# Mutating a minibinder against a DUF4468 domain protein

Covering greasy surface without stranding polar groups is the chemical problem at this site, where aliphatic and aromatic side chains lie among hydroxyls, amides and charges. The target was a DUF4468 domain-containing protein from Bacteroidota, possibly a single domain of it, and the binder was a 68-residue miniprotein.

Target sequence: MLFTFTKAHKIMKHSTTILIIISVFISSFQLRENSNTRDQESKVVNGSIEINASTAKVWDIITNEDHAKILGNIFVKNGFVKSDWKLNSKVHFIYEPDYIVYSGIITKITEEEFIQIDYNINGLEYVEKFTIEKLGSVAKLSAVISPYGNDYNKQKATWQNWLLKVKELSEKSQK

Starting binder: MRKPYEEMTPEERRELAADFVRRIDDALGSPSLDAVRAELREFIRSLTRGQAMEFFFLQIDEVHRRAQ

The predicted pose of the binder on its target:
Amino acid sequence: MLFTFTKAHKIMKHSTTILIIISVFISSFQLRENSNTRDQESKVVNGSIEINASTAKVWDIITNEDHAKILGNIFVKNGFVKSDWKLNSKVHFIYEPDYIVYSGIITKITEEEFIQIDYNINGLEYVEKFTIEKLGSVAKLSAVISPYGNDYNKQKATWQNWLLKVKELSEKSQK
Amino acid sequence: MRKPYEEMTPEERRELAADFVRRIDDALGSPSLDAVRAELREFIRSLTRGQAMEFFFLQIDEVHRRAQ
């Protein structure tokens, strides 16, 4: 009785605290800088990298669950993306082992060429576009992601690291 | 003002997350909760989305630790 009551009380307190933390976290996805709004809501991360690998290999690195944790960890430790990678499929960002943090929808996809993922996260419409172009014997991977506000410079750096990691993984397995 | 999040060590980030969790726990059922929530919200708004997500899970980890 006493031990069971104490455990139930801890669970209730635990749940309330988690709900508060969740509510504040979700609000963080709104565009938030209000001191200079003209530059923040329009900023776009554009990045590209040439990869000494086939477009098929680059596609496999981006879409294969075997690499999802390595790529996700660039953004969040223990985070990874999971999707069926088909038109109208969901893209889930997961915190290990299976907690879905938020989701997007693939609104355009052409195998080995293009992926567009549209998110609506607490009212923020946020879009990720990835293009893979065949340039002779190499591939060119491009990322266009928008919108960003006061977090633009930090997010740009993070996406550059993601591009470098995709390159590293793609080229490693070609040898 | 505290140093930017990206300049904090992993331990400093964890300690800050733990501080917010403790302050929320201590404020449950009192009017002071609104002040703690507002402070956390302003801090989170200063982070990138990835940083905010990391900090969220640092807080969740601390809640679990305190529940044990």

All structures and effects on binding described here were predicted by computer, and none was measured at the bench. In each round a script mutated the template, the best binder so far, and the variant was compared with it. The starting binder could not be placed reliably on the target.

## 1. E6D

E6D shortened an acidic side chain in a binder loop, where Glu6 had no known partner. The variant ranked about the same, and the template stood. With Asp6 the placement remained uncertain, so little could be learned about the position.

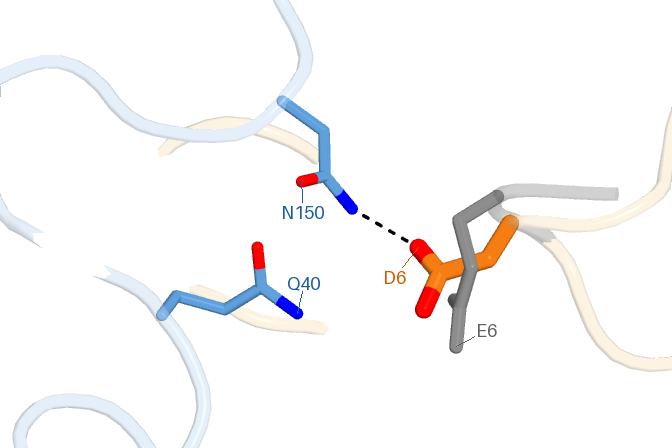
E6D near target Gln40 and Asn150, with the old binder laid onto the new pose; close-ups show the old side chain in gray, the new one in orange and target residues in blue. In every panel, a dashed line is a polar contact in that particular model; the text follows the consensus of the predictions, so the two can differ.

## 2. R49F

Arg49, in binder helix 3, had no assignable contacts when R49F replaced its charge with an aromatic ring. The ranking was essentially unchanged, and the mutation was dropped. Added hydrophobic surface here was evidently not enough to settle the binder.

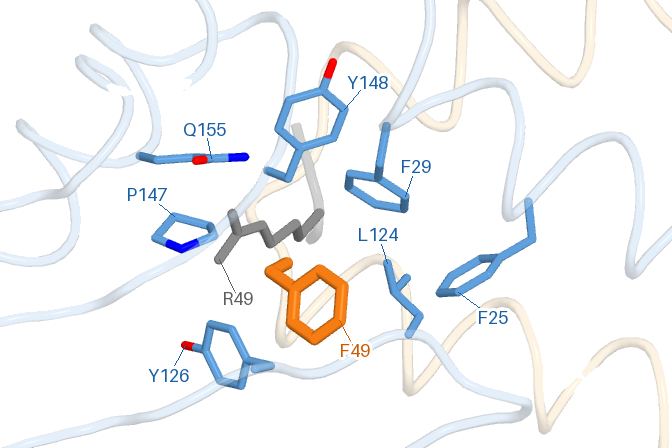
R49F with target Phe25, Phe29, Leu124, Tyr126, Pro147, Tyr148 and Gln155.

## 3. L28I

L28I moved the side-chain branch closer to the backbone at binder Leu28, a loop residue with no established contacts. This variant ranked level with the template and was set aside. The complex stayed unresolved after this modest change of shape.

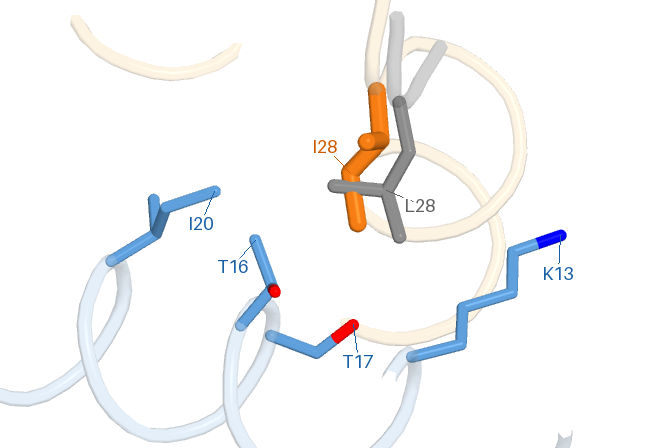
L28I with target Lys13, Thr16, Thr17 and Ile20.

## 4. V63A

V63A trimmed binder Val63 in helix 3, whose partners were likewise unknown. It ranked neither higher nor lower, leaving the template in place. Alanine generally suits a helix better than valine, but no dependable pose emerged.

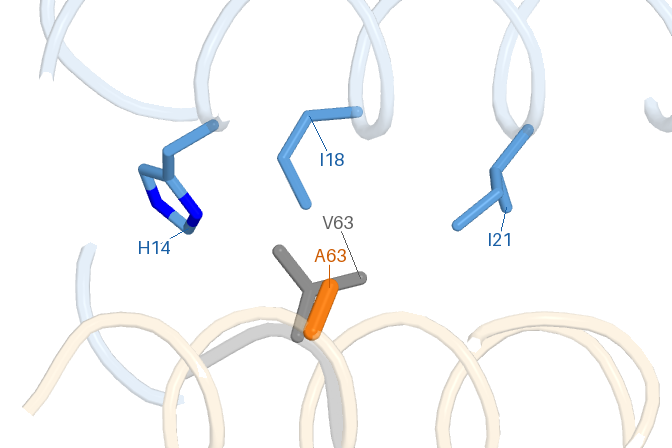
V63A with target His14, Ile18 and Ile21, the old binder laid onto the new pose.

## 5. G50E

G50E gave an acidic side chain to binder Gly50, early in helix 3 and without defined contacts. The variant ranked higher and became the template.

The binder now had a credible pose, with Glu50 hydrogen-bonded to target Gln155. That bond probably helped locate the helix. Replacing flexible glycine may also have steadied it, since glutamate is well suited to a helix's first turn.

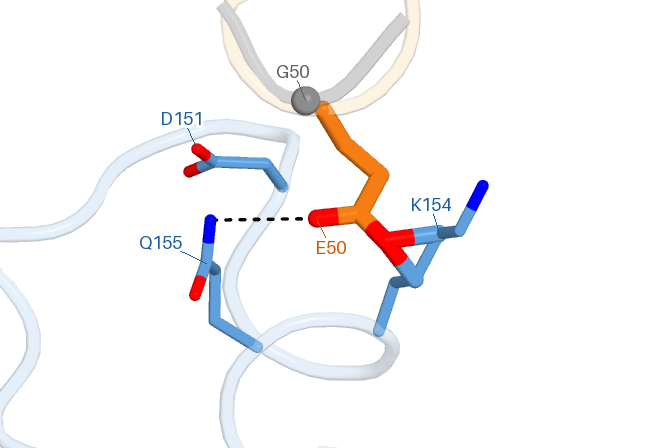
G50E with target Asp151, Lys154 and Gln155, the old binder laid onto the new pose.

## 6. R66Q

Binder Arg66, near the end of helix 3, only grazed target Lys10. R66Q made it neutral. The result ranked worse and was discarded.

The variant lost its reliable placement. So faint a contact, between like charges, does not explain the decline.

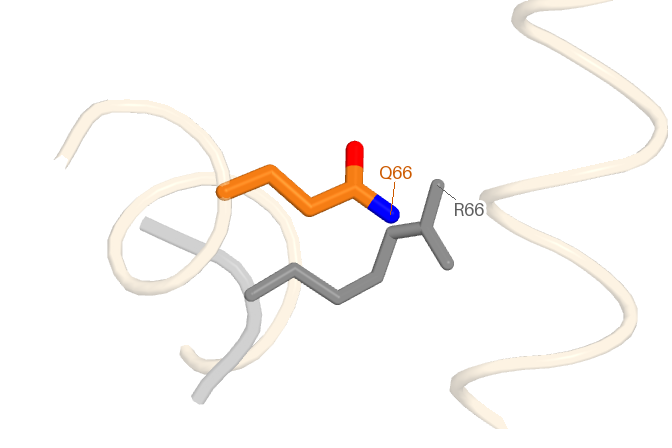
R66Q, with no target residue close enough to be drawn.

## 7. F57H

F57H put a smaller, more polar ring in binder helix 3, where Phe57 had no persistent contact with the target. It ranked lower, and the template kept Phe57.

No trustworthy pose was found with His57. The contacts offer no explanation, though a polar ring may have been a poor match for nearby hydrophobic surface.

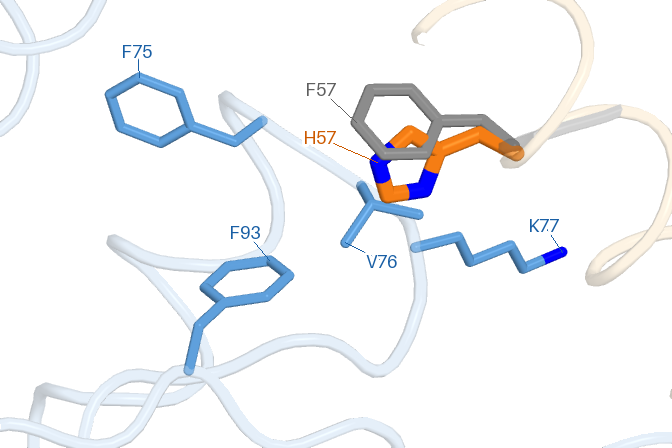
F57H with target Phe75, Val76, Lys77 and Phe93, the variant laid onto the earlier design's pose.

## 8. E50K

E50K reversed the charge of binder Glu50, the hydrogen-bond partner of target Gln155. The lysine variant ranked worse, so glutamate stayed.

The pose became uncertain again. Lysine cannot accept a hydrogen bond as a carboxylate does. With both glycine and lysine faring less well, the position seemed to favor glutamate's chemistry over mere length.

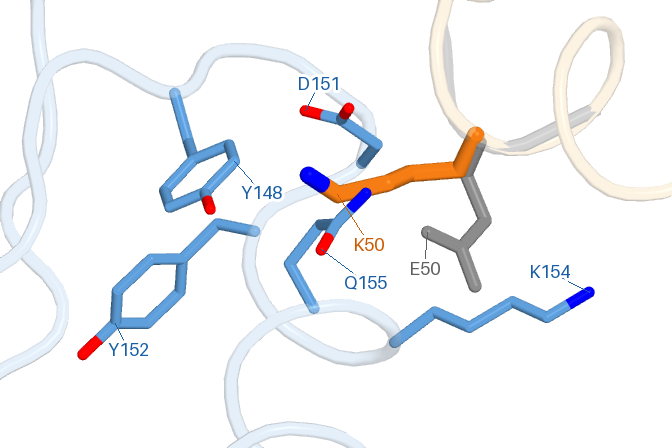
E50K with target Tyr148, Asp151, Tyr152, Lys154 and Gln155, the variant laid onto the earlier design's pose.

## 9. M53I

Met53 in binder helix 3 lay against target Phe25 and Phe29. M53I substituted a shorter, branched side chain. This ranked far higher and was carried forward.

Ile53 kept Phe25, left Phe29, and met target Phe93, Tyr95, Val101 and Tyr102. A compact, less flexible hydrophobe probably seated better in this largely aromatic patch. The gain came even though binder Arg37, Ile44 and Arg49 lost their packing against target Val24, Ser28 and Tyr148, respectively.

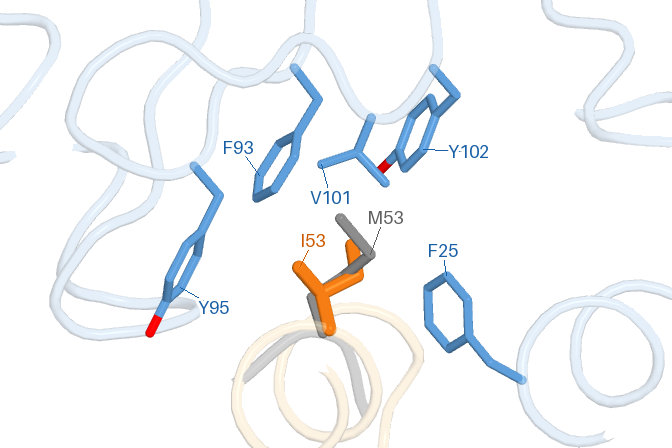
M53I with target Phe25, Phe93, Tyr95, Val101 and Tyr102, the old binder laid onto the new pose.

## 10. R49M

Binder Arg49 now rested on target Phe29, Tyr102, Ile121 and Tyr126. R49M removed its charge while keeping a long side chain. The variant ranked far lower and was not retained.

Met49 touched the same residues. Elsewhere, binder Ile44 regained target Ser28, while binder Asp25 and Leu28 came away from target Thr17 and Thr16. The local contacts do not account for so large a drop, although in this particular pose arginine's charged tip may have interacted favorably with the rings.

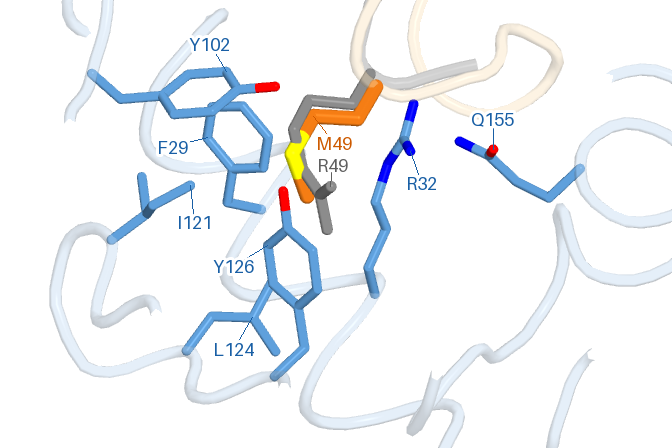
R49M with target Phe29, Arg32, Tyr102, Ile121, Leu124, Tyr126 and Gln155.

## 11. F57M

In the current template, binder Phe57 packed against target Tyr95 and Tyr99. F57M exchanged its ring for a flexible chain. The ranking was far worse, and the template was unchanged.

With Met57 the binder could no longer be placed reliably. In this arrangement, a long, mobile side chain was perhaps a poor substitute for a flat ring against the tyrosines.

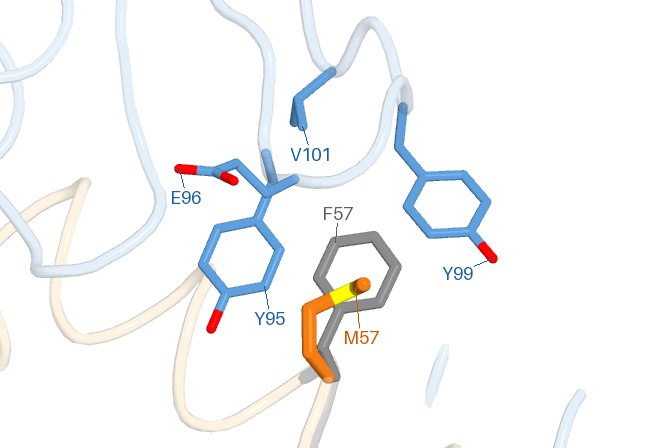
F57M with target Tyr95, Glu96, Tyr99 and Val101, the variant laid onto the earlier design's pose.

## 12. R37A, R49M, F57A and V63A

R37A altered binder helix 2, where Arg37 packed on target Ile20, while R49M, F57A and V63A altered helix 3. Arg49 lay on target Phe29, Tyr102, Ile121 and Tyr126, Phe57 on Tyr95 and Tyr99, and Val63 on His14 and Ile18. The combination ranked better, and all four mutations entered the template.

The pose shifted. Met49 now sat among target Phe29, Leu124, Tyr126, Pro147, Tyr148 and Gly149, with its backbone hydrogen-bonded to Gln155. Ala37 brushed target Val24, Ala57 packed on Val101, and Ala63 kept Ile18. Binder Tyr5 gained target Val76, and binder Pro10 gained Asn78 and Tyr95. The salt bridge from binder Glu6 to target Lys154 was lost, as was the packing of binder Asp25 and Glu50 on target Thr17 and Val76.

Smaller side chains may have let the helices settle differently, giving methionine a more suitable pocket. No single mutation can take the credit: R49M alone had ranked far lower, and V63A had made no difference in the starting binder.

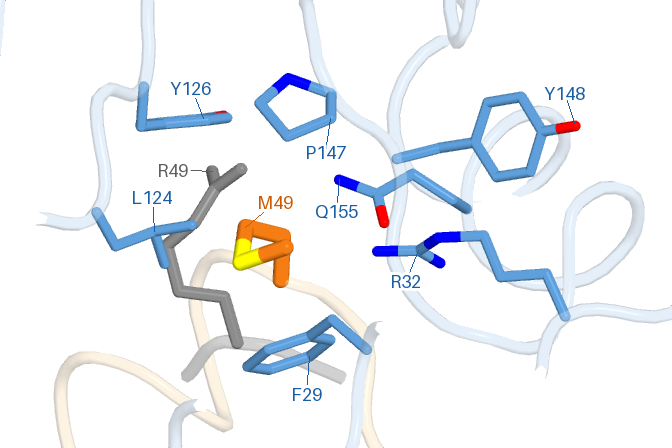
R49M, one of this round's mutations, with target Phe29, Arg32, Leu124, Tyr126, Pro147, Tyr148 and Gln155.

## 13. R41N

Arg41 in binder helix 2 hydrogen-bonded to target Ser27 and packed on Ser28. R41N made it shorter and neutral. This variant ranked far lower and was left behind.

The Asn41 binder had no dependable pose. Asparagine probably could not reach the serines, and it is also a weaker helix former than arginine.

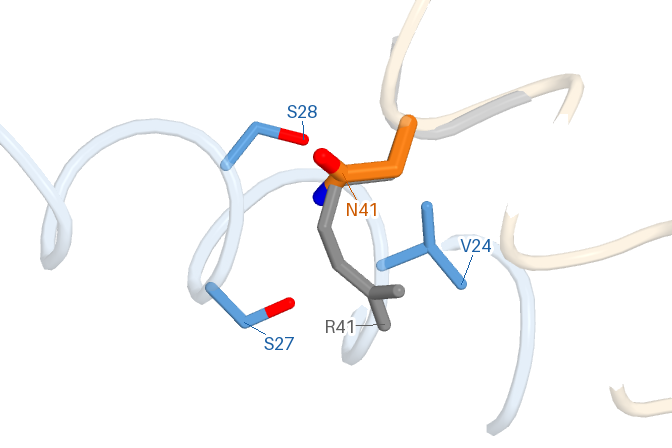
R41N with target Val24, Ser27 and Ser28, the variant laid onto the earlier design's pose.

## 14. S46A, L47A, M49F and D61N

S46A and L47A changed the end of binder helix 2 and the following loop, where Ser46 made a backbone hydrogen bond to target Lys154 and Leu47 skimmed the same lysine. In helix 3, M49F replaced the methionine in the pocket around target Phe29 and Tyr126, and D61N neutralized the aspartate bonded to target Tyr99. Together they ranked worse, and none was kept.

Ala46 and Ala47 made only glancing contact with target Lys154 and Asn150, respectively. Phe49 retained target Phe29, Tyr126 and Gly149 but lost Leu124, Pro147, Tyr148 and the backbone bond to Gln155. Asn61 kept the bond to Tyr99 and added one to the backbone of target Val101.

Binder Arg14, Ile44 and Phe56 gained packing on target Tyr95, Phe25 and Leu124, respectively. However, binder Val21 left target Ile21, and binder Arg45 lost its bonds to the backbone of target Ser27 and Ser28. A rigid ring may have fitted the pocket less well and disturbed neighboring hydrogen bonds, but the mutations' separate effects are unknown.

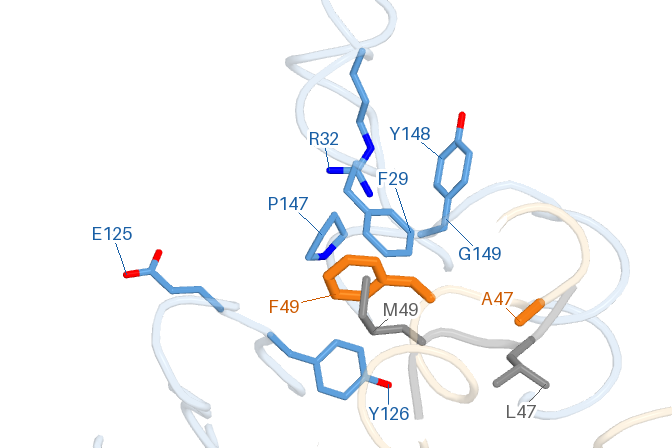
M49F and L47A with target Phe29, Arg32, Glu125, Tyr126, Pro147, Tyr148 and Gly149.

## 15. E6S

Binder Glu6 lightly touched target Ile74, Phe75, Val76, Lys77 and Lys154 from its loop. E6S made it small and uncharged. The variant ranked far worse, so Glu6 stayed.

Ser6 had no lasting contact, and the pose moved. Binder Tyr5 lost target Val76, and binder Pro10 lost Asn78 and Tyr95. New packing of binder Thr48, Ile53 and Phe56 on target Asp151, Val76 and Val101, respectively, did not compensate. Attraction between glutamate and the lysines may have helped hold this end of the binder in place.

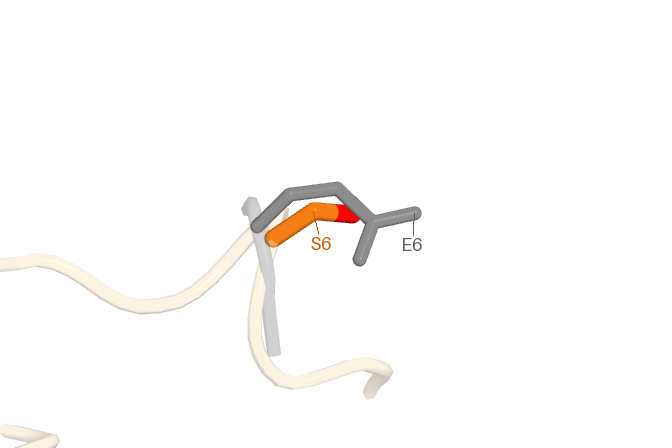
E6S, with the old binder laid onto the new pose and no target residue close enough to be drawn.

## The final design

The best binder overall came from round 12 and carried R37A, R49M, G50E, M53I, F57A and V63A. It ranked far higher than the start and had a well-defined predicted interface.

Final binder: MRKPYEEMTPEERRELAADFVRRIDDALGSPSLDAVAAELREFIRSLTMEQAIEFFALQIDEAHRRAQ

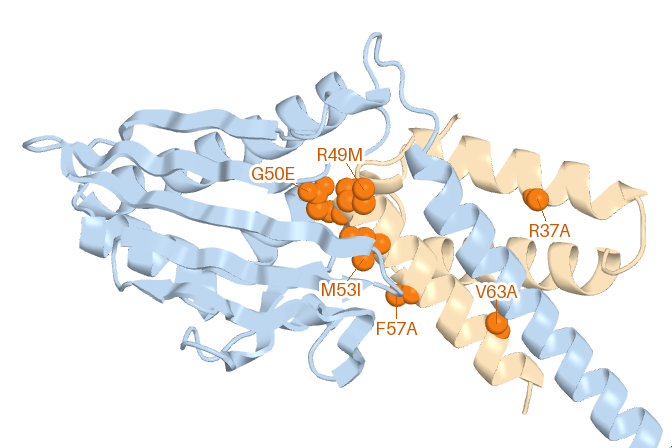
The final complex, with the target in pale blue, the binder in pale orange and side chains that differ from the start as orange spheres.

## What this target wants from a binder

The predictions favor a helix that presents hydrophobic side chains to the target's aromatic surface. In the final model, binder Ile53 packed on target Tyr102, Ile121 and Tyr126, and the branched side chain had ranked far above methionine. Binder Phe56, never mutated, covered a neighboring patch that included target Ile22 and Phe25. Flexible Met49 filled the pocket by target Phe29 and Tyr148, but was favored only in the company of alanines at binder positions 37, 57 and 63.

The models also favor polar anchors with enough reach. Binder Glu50 hydrogen-bonded to target Tyr126, Gln155 and Trp159, despite the like charge of target Glu128 nearby. Binder Arg41 and Arg45 held target Ser27 and Ser28, while binder Glu6 appeared to support the packing of Tyr5 and Pro10.

Binder changes that the predictions disfavor include glycine or lysine at 50, asparagine at 41, serine at 6, glutamine at 66, and histidine or methionine at 57. Each was judged in one background, and as R49M showed, a side chain's predicted value can depend on the mutations around it.